Researcher: The target is a DUF371 domain-containing protein from Euryarchaeota.

Target sequence: MIIIKAYGDPNIRATHKTTIEITKDDHLTERGDCILGIRADRGLKDIKNFLDSHKGKKLIVEFTVDDLSDRVTGYLDPRLSFLDERDIVIRKSSYICKRTLMINADKSAAEIDRSIVRKLREEKELIVRINSV

Starting minibinder sequence: SKAEAEYYWQLYQKANRQIDAFYKRYGSGGGYTPEQTAEFNRIYKDNDEAFVKYKEADKAARQ

A model of the two together, with the target as the first chain:
Amino acid sequence: MIIIKAYGDPNIRATHKTTIEITKDDHLTERGDCILGIRADRGLKDIKNFLDSHKGKKLIVEFTVDDLSDRVTGYLDPRLSFLDERDIVIRKSSYICKRTLMINADKSAAEIDRSIVRKLREEKELIVRINSV
Amino acid sequence: SKAEAEYYWQLYQKANRQIDAFYKRYGSGGGYTPEQTAEFNRIYKDNDEAFVKYKEADKAARQ
């Protein structure tokens, strides 16, 4: 299991219809509508060894803020490289790039629990748990 | 630069409108044909690349 700590920001909207992003970036504008967390303590490359050992399986990503949680399931496609140093991207599509954690996800940013999003706008800590099924 | 950030922001928003149009035409529940999947992935590639370039240009403009 992987645990990543990130943070909310007053500019989090989480309204993008196909994508969720967690990033090491420390700056967010209202235009970053796919972003669910910033100042992540780990990027995609930092968890590559874990991900490589679970390729071909489903992943469950759990987002937790205080006592609230939500889960997103997707496919850890064998073609994924996990080379990006800053960003972790969950995709409802099957598009693959160096930023992609998993594809064919069952939720986008717009589908994450709005109570979680409201807490993230209060700059609350976001815990991201990644495990295989 | 600010001009570059605005350019990529407009490309990002154009691709977002194409995602909306795709969903209106074919639904959002999956089950797409190979041709529809290729179209969706192309739109999504455009969307993602524009967003990355927007972030880079916006960061440079804040220098």

Modeller: All structures and binding outcomes discussed here are computed predictions, not measurements.

Researcher: The first step is F51Y. Phe51, in the binder's second helix, rests against the target's Gly32, Cys34 and Ile35. What does adding a hydroxyl do?

Modeller: Predicted binding is far weaker, so the starting design remains the template, the best design so far. Tyr51 keeps Gly32 and Cys34 but loses Ile35. This largely nonpolar patch probably accommodates a polar ring tip poorly.

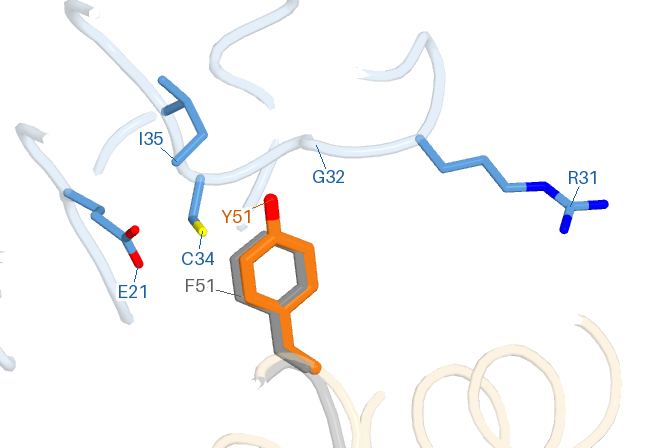
F51Y near the target's Gly32, Cys34 and Ile35, with the old side chain gray, the new one orange and target residues blue. Here and below, any dashes link polar atoms that lie close in one sampled model; some don't hold up in repeat predictions, and the text doesn't count them.

Researcher: Y23F removes a hydroxyl from the binder's first helix, where Tyr23 lies against the target's Thr18. Does that matter?

Modeller: The rank is about the same, and the substitution is not kept. Phe23 makes the same contact, suggesting that the ring does the work.

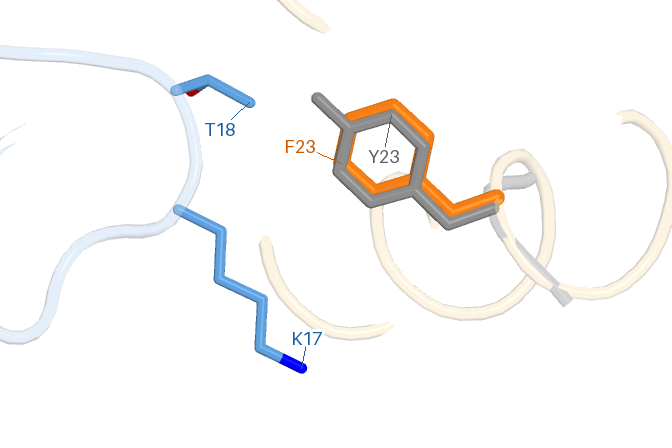
Y23F beside the target's Lys17 and Thr18.

Researcher: Next is W9Y+Y23F+K55Q. In the first helix, Trp9 leans on the target's Arg31, and Tyr23 on its Thr18. In the second, Lys55 forms salt bridges with the target's Glu21, Asp25 and Asp87, close to its Arg99.

Modeller: This ranks higher and becomes the template. Tyr9 and Phe23 keep the old contacts, while Gln55 only grazes the target's Glu21, Asp25 and Ile35. Relieving repulsion from Arg99 may offset the lost salt bridges, though the binder's Lys59 now sits near the target's like-charged Arg86. Y23F was neutral alone, but the other two substitutions cannot be separated.

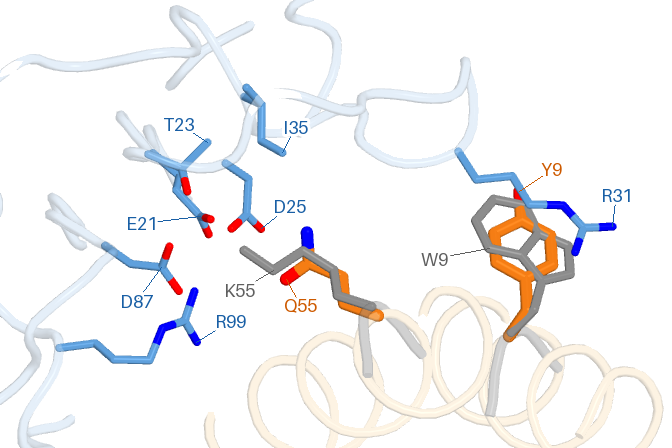
W9Y and K55Q with the target's Glu21, Asp25, Arg31, Asp87 and Arg99.

Researcher: What about Y44F? Tyr44, in the second helix, hydrogen-bonds to the target's Thr19 and the backbone of Thr18, and packs against its Thr18, Arg91, Ser93 and Tyr95.

Modeller: It ranks lower. Phe44 retains the packing but cannot make either hydrogen bond. The likely lesson is that these polar target groups need a polar partner.

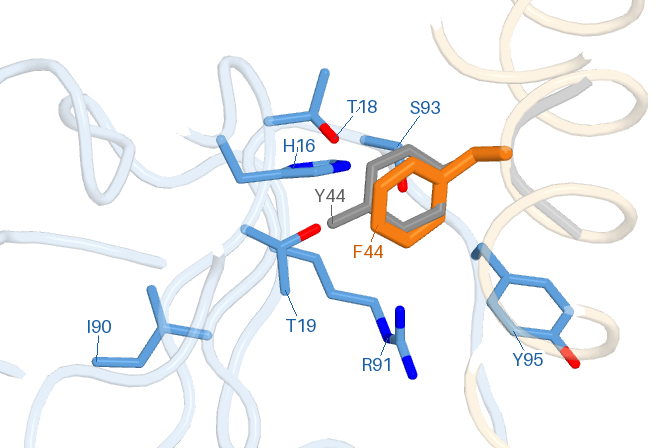
Y44F among the target's Thr18, Thr19, Arg91, Ser93 and Tyr95.

Researcher: In Y9E+K45L+V52D, the binder's Tyr9, Lys45 and Val52 start out touching the target's Arg31, Tyr95 and Arg99, respectively. How does it fare?

Modeller: Predicted binding is much weaker, and no reliable bound arrangement emerges. Acids near arginines look attractive, but they replace packing side chains and are costly to strip of water. That is only a possibility, as there are no dependable contacts to inspect.

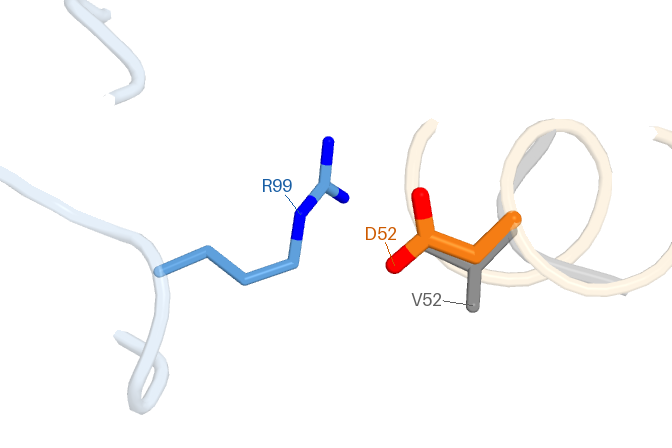
V52D near the target's Arg99, with the variant overlaid on the template's pose.

Researcher: F23W enlarges the binder ring that meets the target's Thr18. What follows?

Modeller: The design ranks lower, even though Trp23 reaches the target's Lys17 as well as Thr18. The contacts do not explain the drop. Tryptophan may be too bulky where phenylalanine and tyrosine both fit.

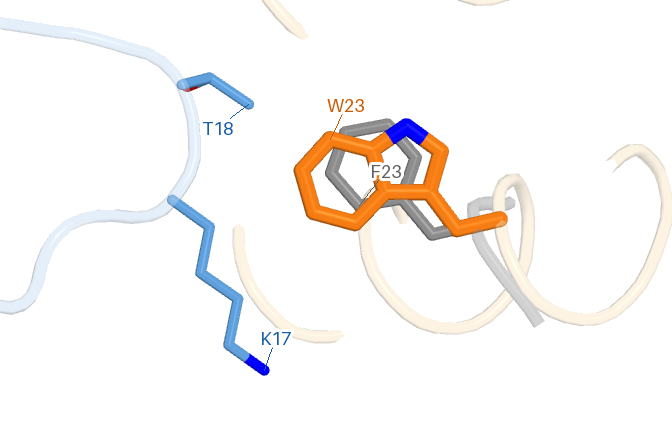
F23W beside the target's Lys17 and Thr18.

Researcher: Now Y12R. Tyr12, in the first helix, both packs against and hydrogen-bonds to the target's His16 and Asp33.

Modeller: Predicted binding is stronger, and Arg12 enters the template. It keeps a hydrogen bond to His16 and forms a salt bridge with Asp33, so complementary charge probably outweighs the lost ring packing. Elsewhere, the binder's Tyr44 gains a hydrogen bond to the target's Arg91, while its Val52 eases away from the target's Arg99.

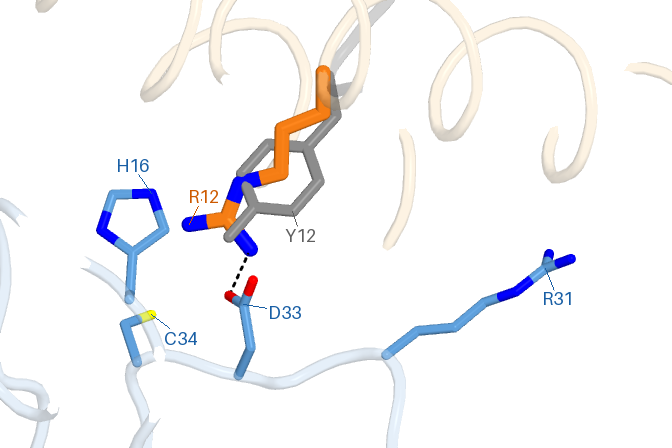
Y12R with the target's His16, Arg31 and Asp33.

Researcher: R12Q+D20A+N41V alters that arginine, along with the binder's Asp20, which pairs with the target's Lys17, and its Asn41, which hydrogen-bonds to the target's Ser94. What is predicted?

Modeller: It ranks far lower, and the binder cannot be placed with confidence. Glutamine and alanine cannot form the salt bridges, and valine has no side-chain hydrogen bonding. Losing those polar anchors together is a plausible cause, though their shares are unknown.

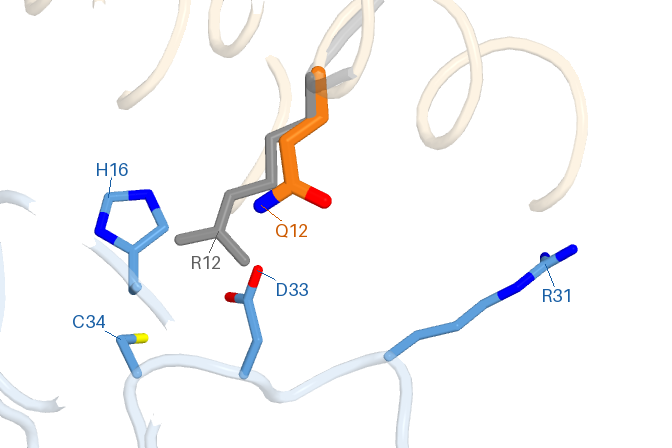
R12Q near the target's His16 and Asp33, with the variant superimposed on the template's pose.

Researcher: Take D20Y+F40H+V52I. Asp20 has its salt bridge to the target's Lys17. In the binder's second helix, Phe40 sits against the target's Thr18 and Ser93, and Val52 just brushes its Arg99.

Modeller: Predicted binding is far weaker. Tyr20 hardly reaches Lys17, His40 shifts to the target's Ser94, and Ile52 packs against Arg99. The binder's Ile19 and Phe23 also lose Thr18, and its Asn41 loses a bond to the Ser94 backbone. New contacts form elsewhere, but they apparently cannot compensate for the loosening around Lys17 and Thr18.

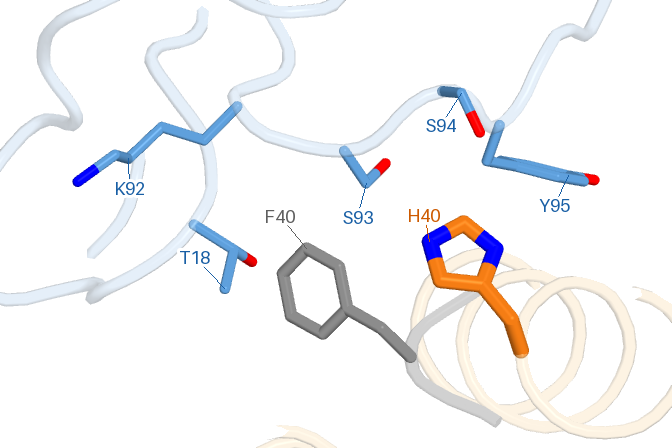
F40H near the target's Thr18, Ser93 and Ser94.

Researcher: And Y9D+K45M+R62M? The binder's Tyr9 rests on the target's Arg31 and its Lys45 on the target's Tyr95. Arg62, at the end of the second helix, packs against and hydrogen-bonds to the target's His27.

Modeller: That ranks lower. Asp9 forms a salt bridge with Arg31, but the binder's Glu6 loses its own, so one pairing merely replaces another. Both methionines keep the packing, although Met62 gives up the hydrogen bond. Losing that bond or the ring at position 9 could be responsible.

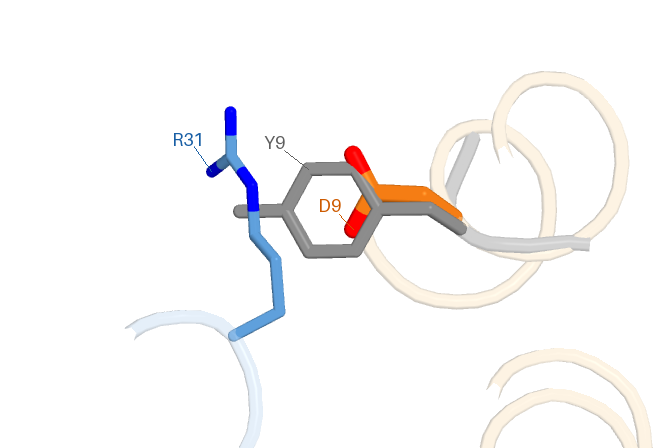
Y9D beside the target's Arg31.

Researcher: F51K puts a charge where the binder's Phe51 covers the target's Gly32, Cys34 and Ile35. How does that compare?

Modeller: It ranks far below the template. Lys51 finds a salt bridge with the target's Glu21, but abandons the patch and approaches its positive Arg99. The binder's Tyr54 also loses a hydrogen bond to the target's Thr29. As with tyrosine, the inference is that this site prefers a nonpolar ring.

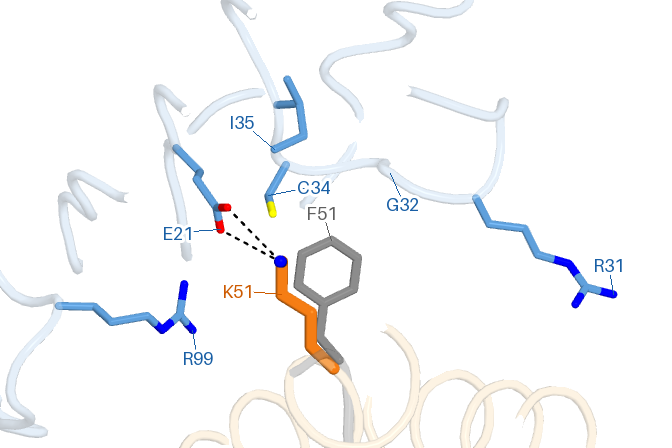
F51K with the target's Glu21, Gly32, Cys34, Ile35 and Arg99.

Researcher: F40Y adds a hydroxyl to the binder ring lying against the target's Thr18 and Ser93. What happens?

Modeller: Predicted binding becomes much weaker. Tyr40 keeps Ser93 but loses Thr18, and the binder's Tyr44 loses its hydrogen bond to the target's Thr19. The extra polar group seems to disturb a close fit. His40 also lost Thr18, though it came with other substitutions.

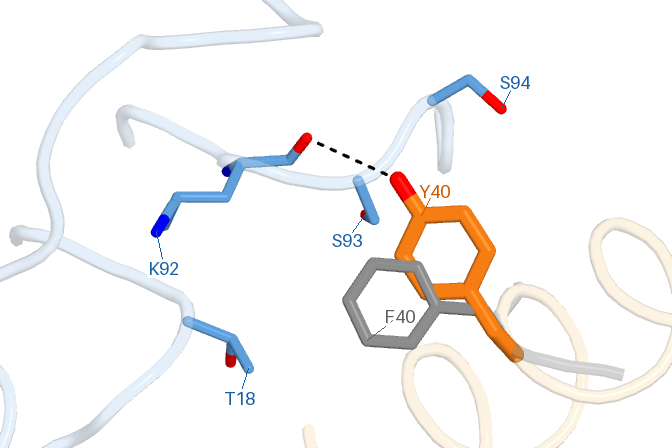
F40Y near the target's Thr18, Lys92 and Ser93.

Researcher: What does D20T do to the binder's salt bridge with the target's Lys17, and to the rank?

Modeller: The design ranks far lower. Thr20 hydrogen-bonds to Lys17 but offers no charge, and the binder's Arg12 loses its bond to the target's His16. This single substitution suggests that the negative charge matters, consistent with the steps containing alanine and tyrosine here.

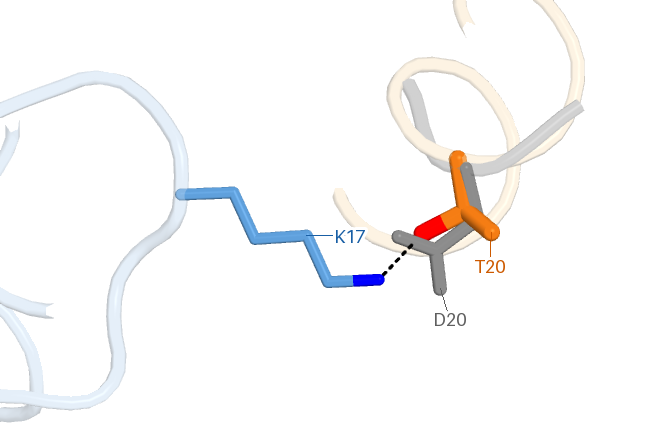
D20T beside the target's Lys17.

Researcher: Then comes E6D+S28E+D58Y. Glu6, in the first helix, pairs with the target's Arg31. Ser28, in the binder's connecting loop, skims the target's Lys92, and Asp58, in the second helix, skims its His27.

Modeller: Predicted binding is far weaker, with no trustworthy pose. A shorter acid might not reach Arg31, or the larger residues might crowd the edges, but no contacts are available to settle it.

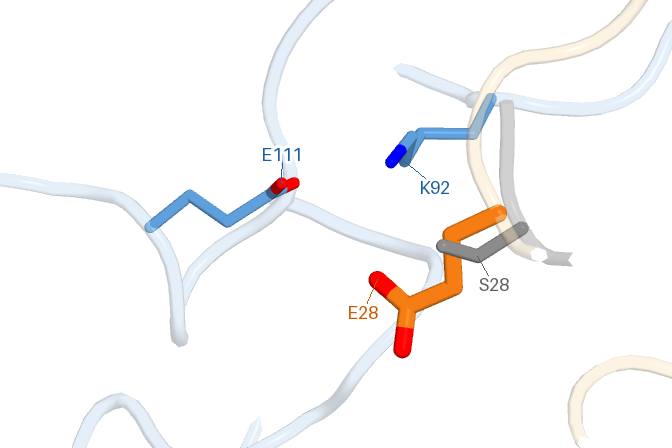
S28E near the target's Lys92 and Glu111, with the variant laid over the template's pose.

Researcher: How about R12Y+N47A+R62Q? The binder's Arg12 bonds to the target's His16 and Asp33, its Asn47 in the second helix also hydrogen-bonds to His16, and its Arg62 bonds to the target's His27.

Modeller: This combination ranks lower. Tyr12 recovers its earlier contacts but has no salt bridge, Ala47 makes no consistent contact, and Gln62 packs against His27 without the hydrogen bond. The result agrees with the earlier preference for Arg12, although any of these losses may contribute.

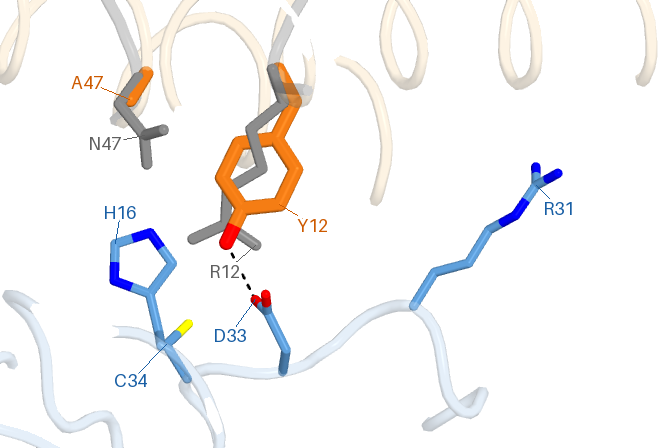
R12Y and N47A around the target's His16 and Asp33.

Researcher: F40L+D48S+R62L changes the second helix. Phe40 touches the target's Thr18 and Ser93, and Arg62 its His27. Asp48 forms salt bridges with the target's Arg91 and Arg99 and lies against its Tyr95.

Modeller: It ranks much lower, and the binding geometry is uncertain. Serine cannot balance those arginines, which makes D48S a reasonable suspect, but the leucines also remove an aromatic ring and a hydrogen-bond donor.

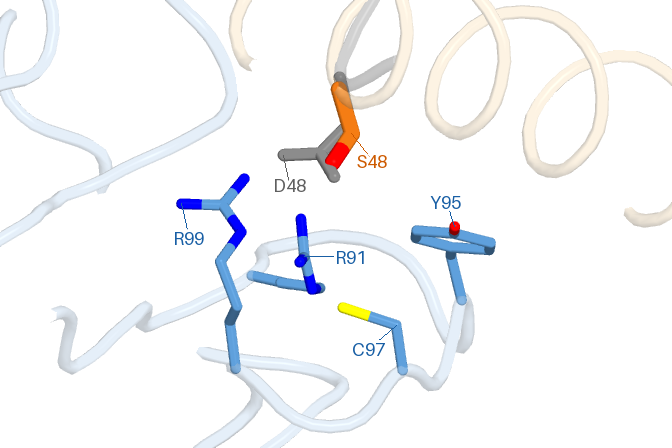
D48S near the target's Arg91, Tyr95 and Arg99, with the variant placed on the template's pose.

Researcher: Consider Y9W+N41A+F51Y. The binder's Tyr9 meets the target's Arg31, its Asn41 bonds to the target's Ser94, and its Phe51 covers the target's Gly32, Cys34 and Ile35.

Modeller: Predicted binding is weaker. Trp9 keeps Arg31, Ala41 loses the hydrogen bonds, and Tyr51 again misses Ile35. The binder's Tyr54 also loses its bond to the target's Thr29. F51Y probably contributes, given its effect alone, but the contacts do not explain why this drop is smaller.

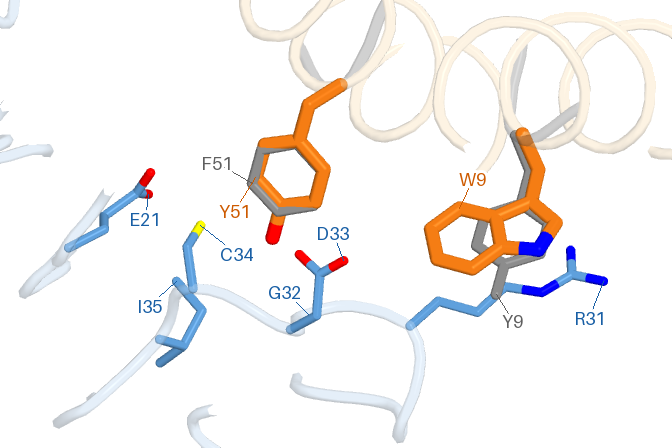
F51Y and Y9W with the target's Arg31, Gly32, Cys34 and Ile35.

Researcher: Y44D trades a ring for a short acid. The binder's Tyr44 now hydrogen-bonds to the target's Thr19 and Arg91, and packs against its Thr18, Arg91, Ser93 and Tyr95. Where does it rank?

Modeller: Higher, and it becomes the template. Asp44 forms a salt bridge with Arg91 and hydrogen bonds to Thr18 and Ser93. The binder's Arg12 also gains a bond to the target's Arg31 backbone, its Phe23 reaches the target's Lys17, and its Ser28 backbone bonds to the target's Lys92. Together with Y44F, this suggests that polar pairing matters more here than aromatic bulk.

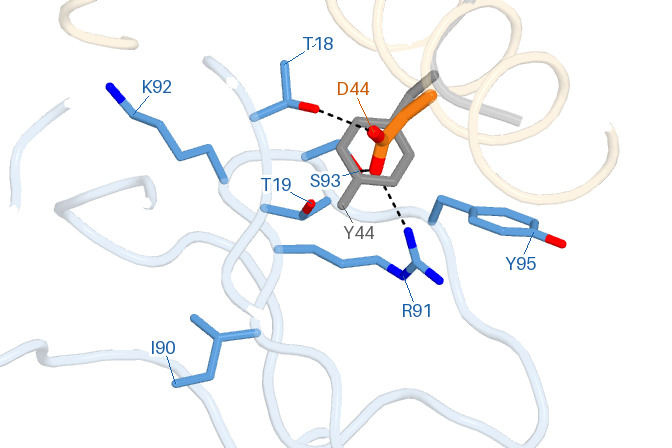
Y44D among the target's Thr18, Arg91, Ser93 and Tyr95.

Researcher: Which design is best overall?

Modeller: That one, carrying W9Y+Y12R+Y23F+Y44D+K55Q. It ranks far higher than the start, and its interface is predicted with confidence.

Final sequence: SKAEAEYYYQLRQKANRQIDAFFKRYGSGGGYTPEQTAEFNRIDKDNDEAFVKYQEADKAARQ

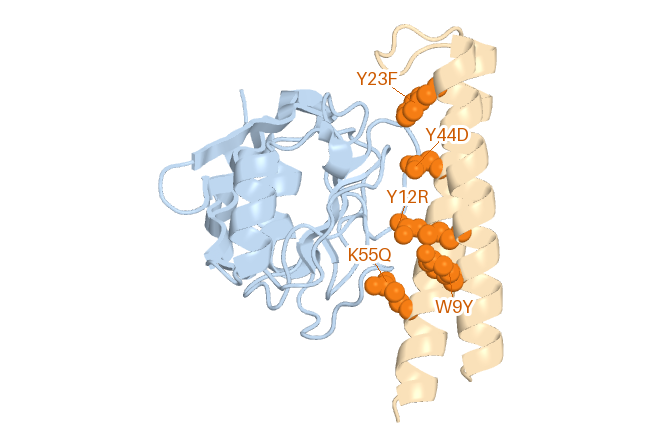
The final complex, with the target pale blue, the binder pale orange and side chains that differ from the start as orange spheres.

Researcher: So what does this target want from a binder?

Modeller: The predictions favor well-placed charges: Arg12 facing the target's Asp33 and His16, Asp20 facing its Lys17, and Asp44 facing its Arg91. They also favor phenylalanine at binder position 40, against the target's Thr18 and Ser93, and at 51, against its Gly32 and Cys34. Position 23 accepts phenylalanine or tyrosine.

Support for other binder positions is less direct, coming only from combined substitutions. It points to Asp48 between the target's Arg91 and Arg99, Glu6 and an aromatic residue at 9 beside its Arg31, and Asn41, Asn47 and Arg62 near its Ser94, His16 and His27, respectively.

The predictions argue against polar replacements at binder positions 40 and 51, tryptophan at 23, a neutral residue at 20 and a purely nonpolar ring at 44. A new salt bridge is not enough in itself, and seems most useful where the surrounding fit survives.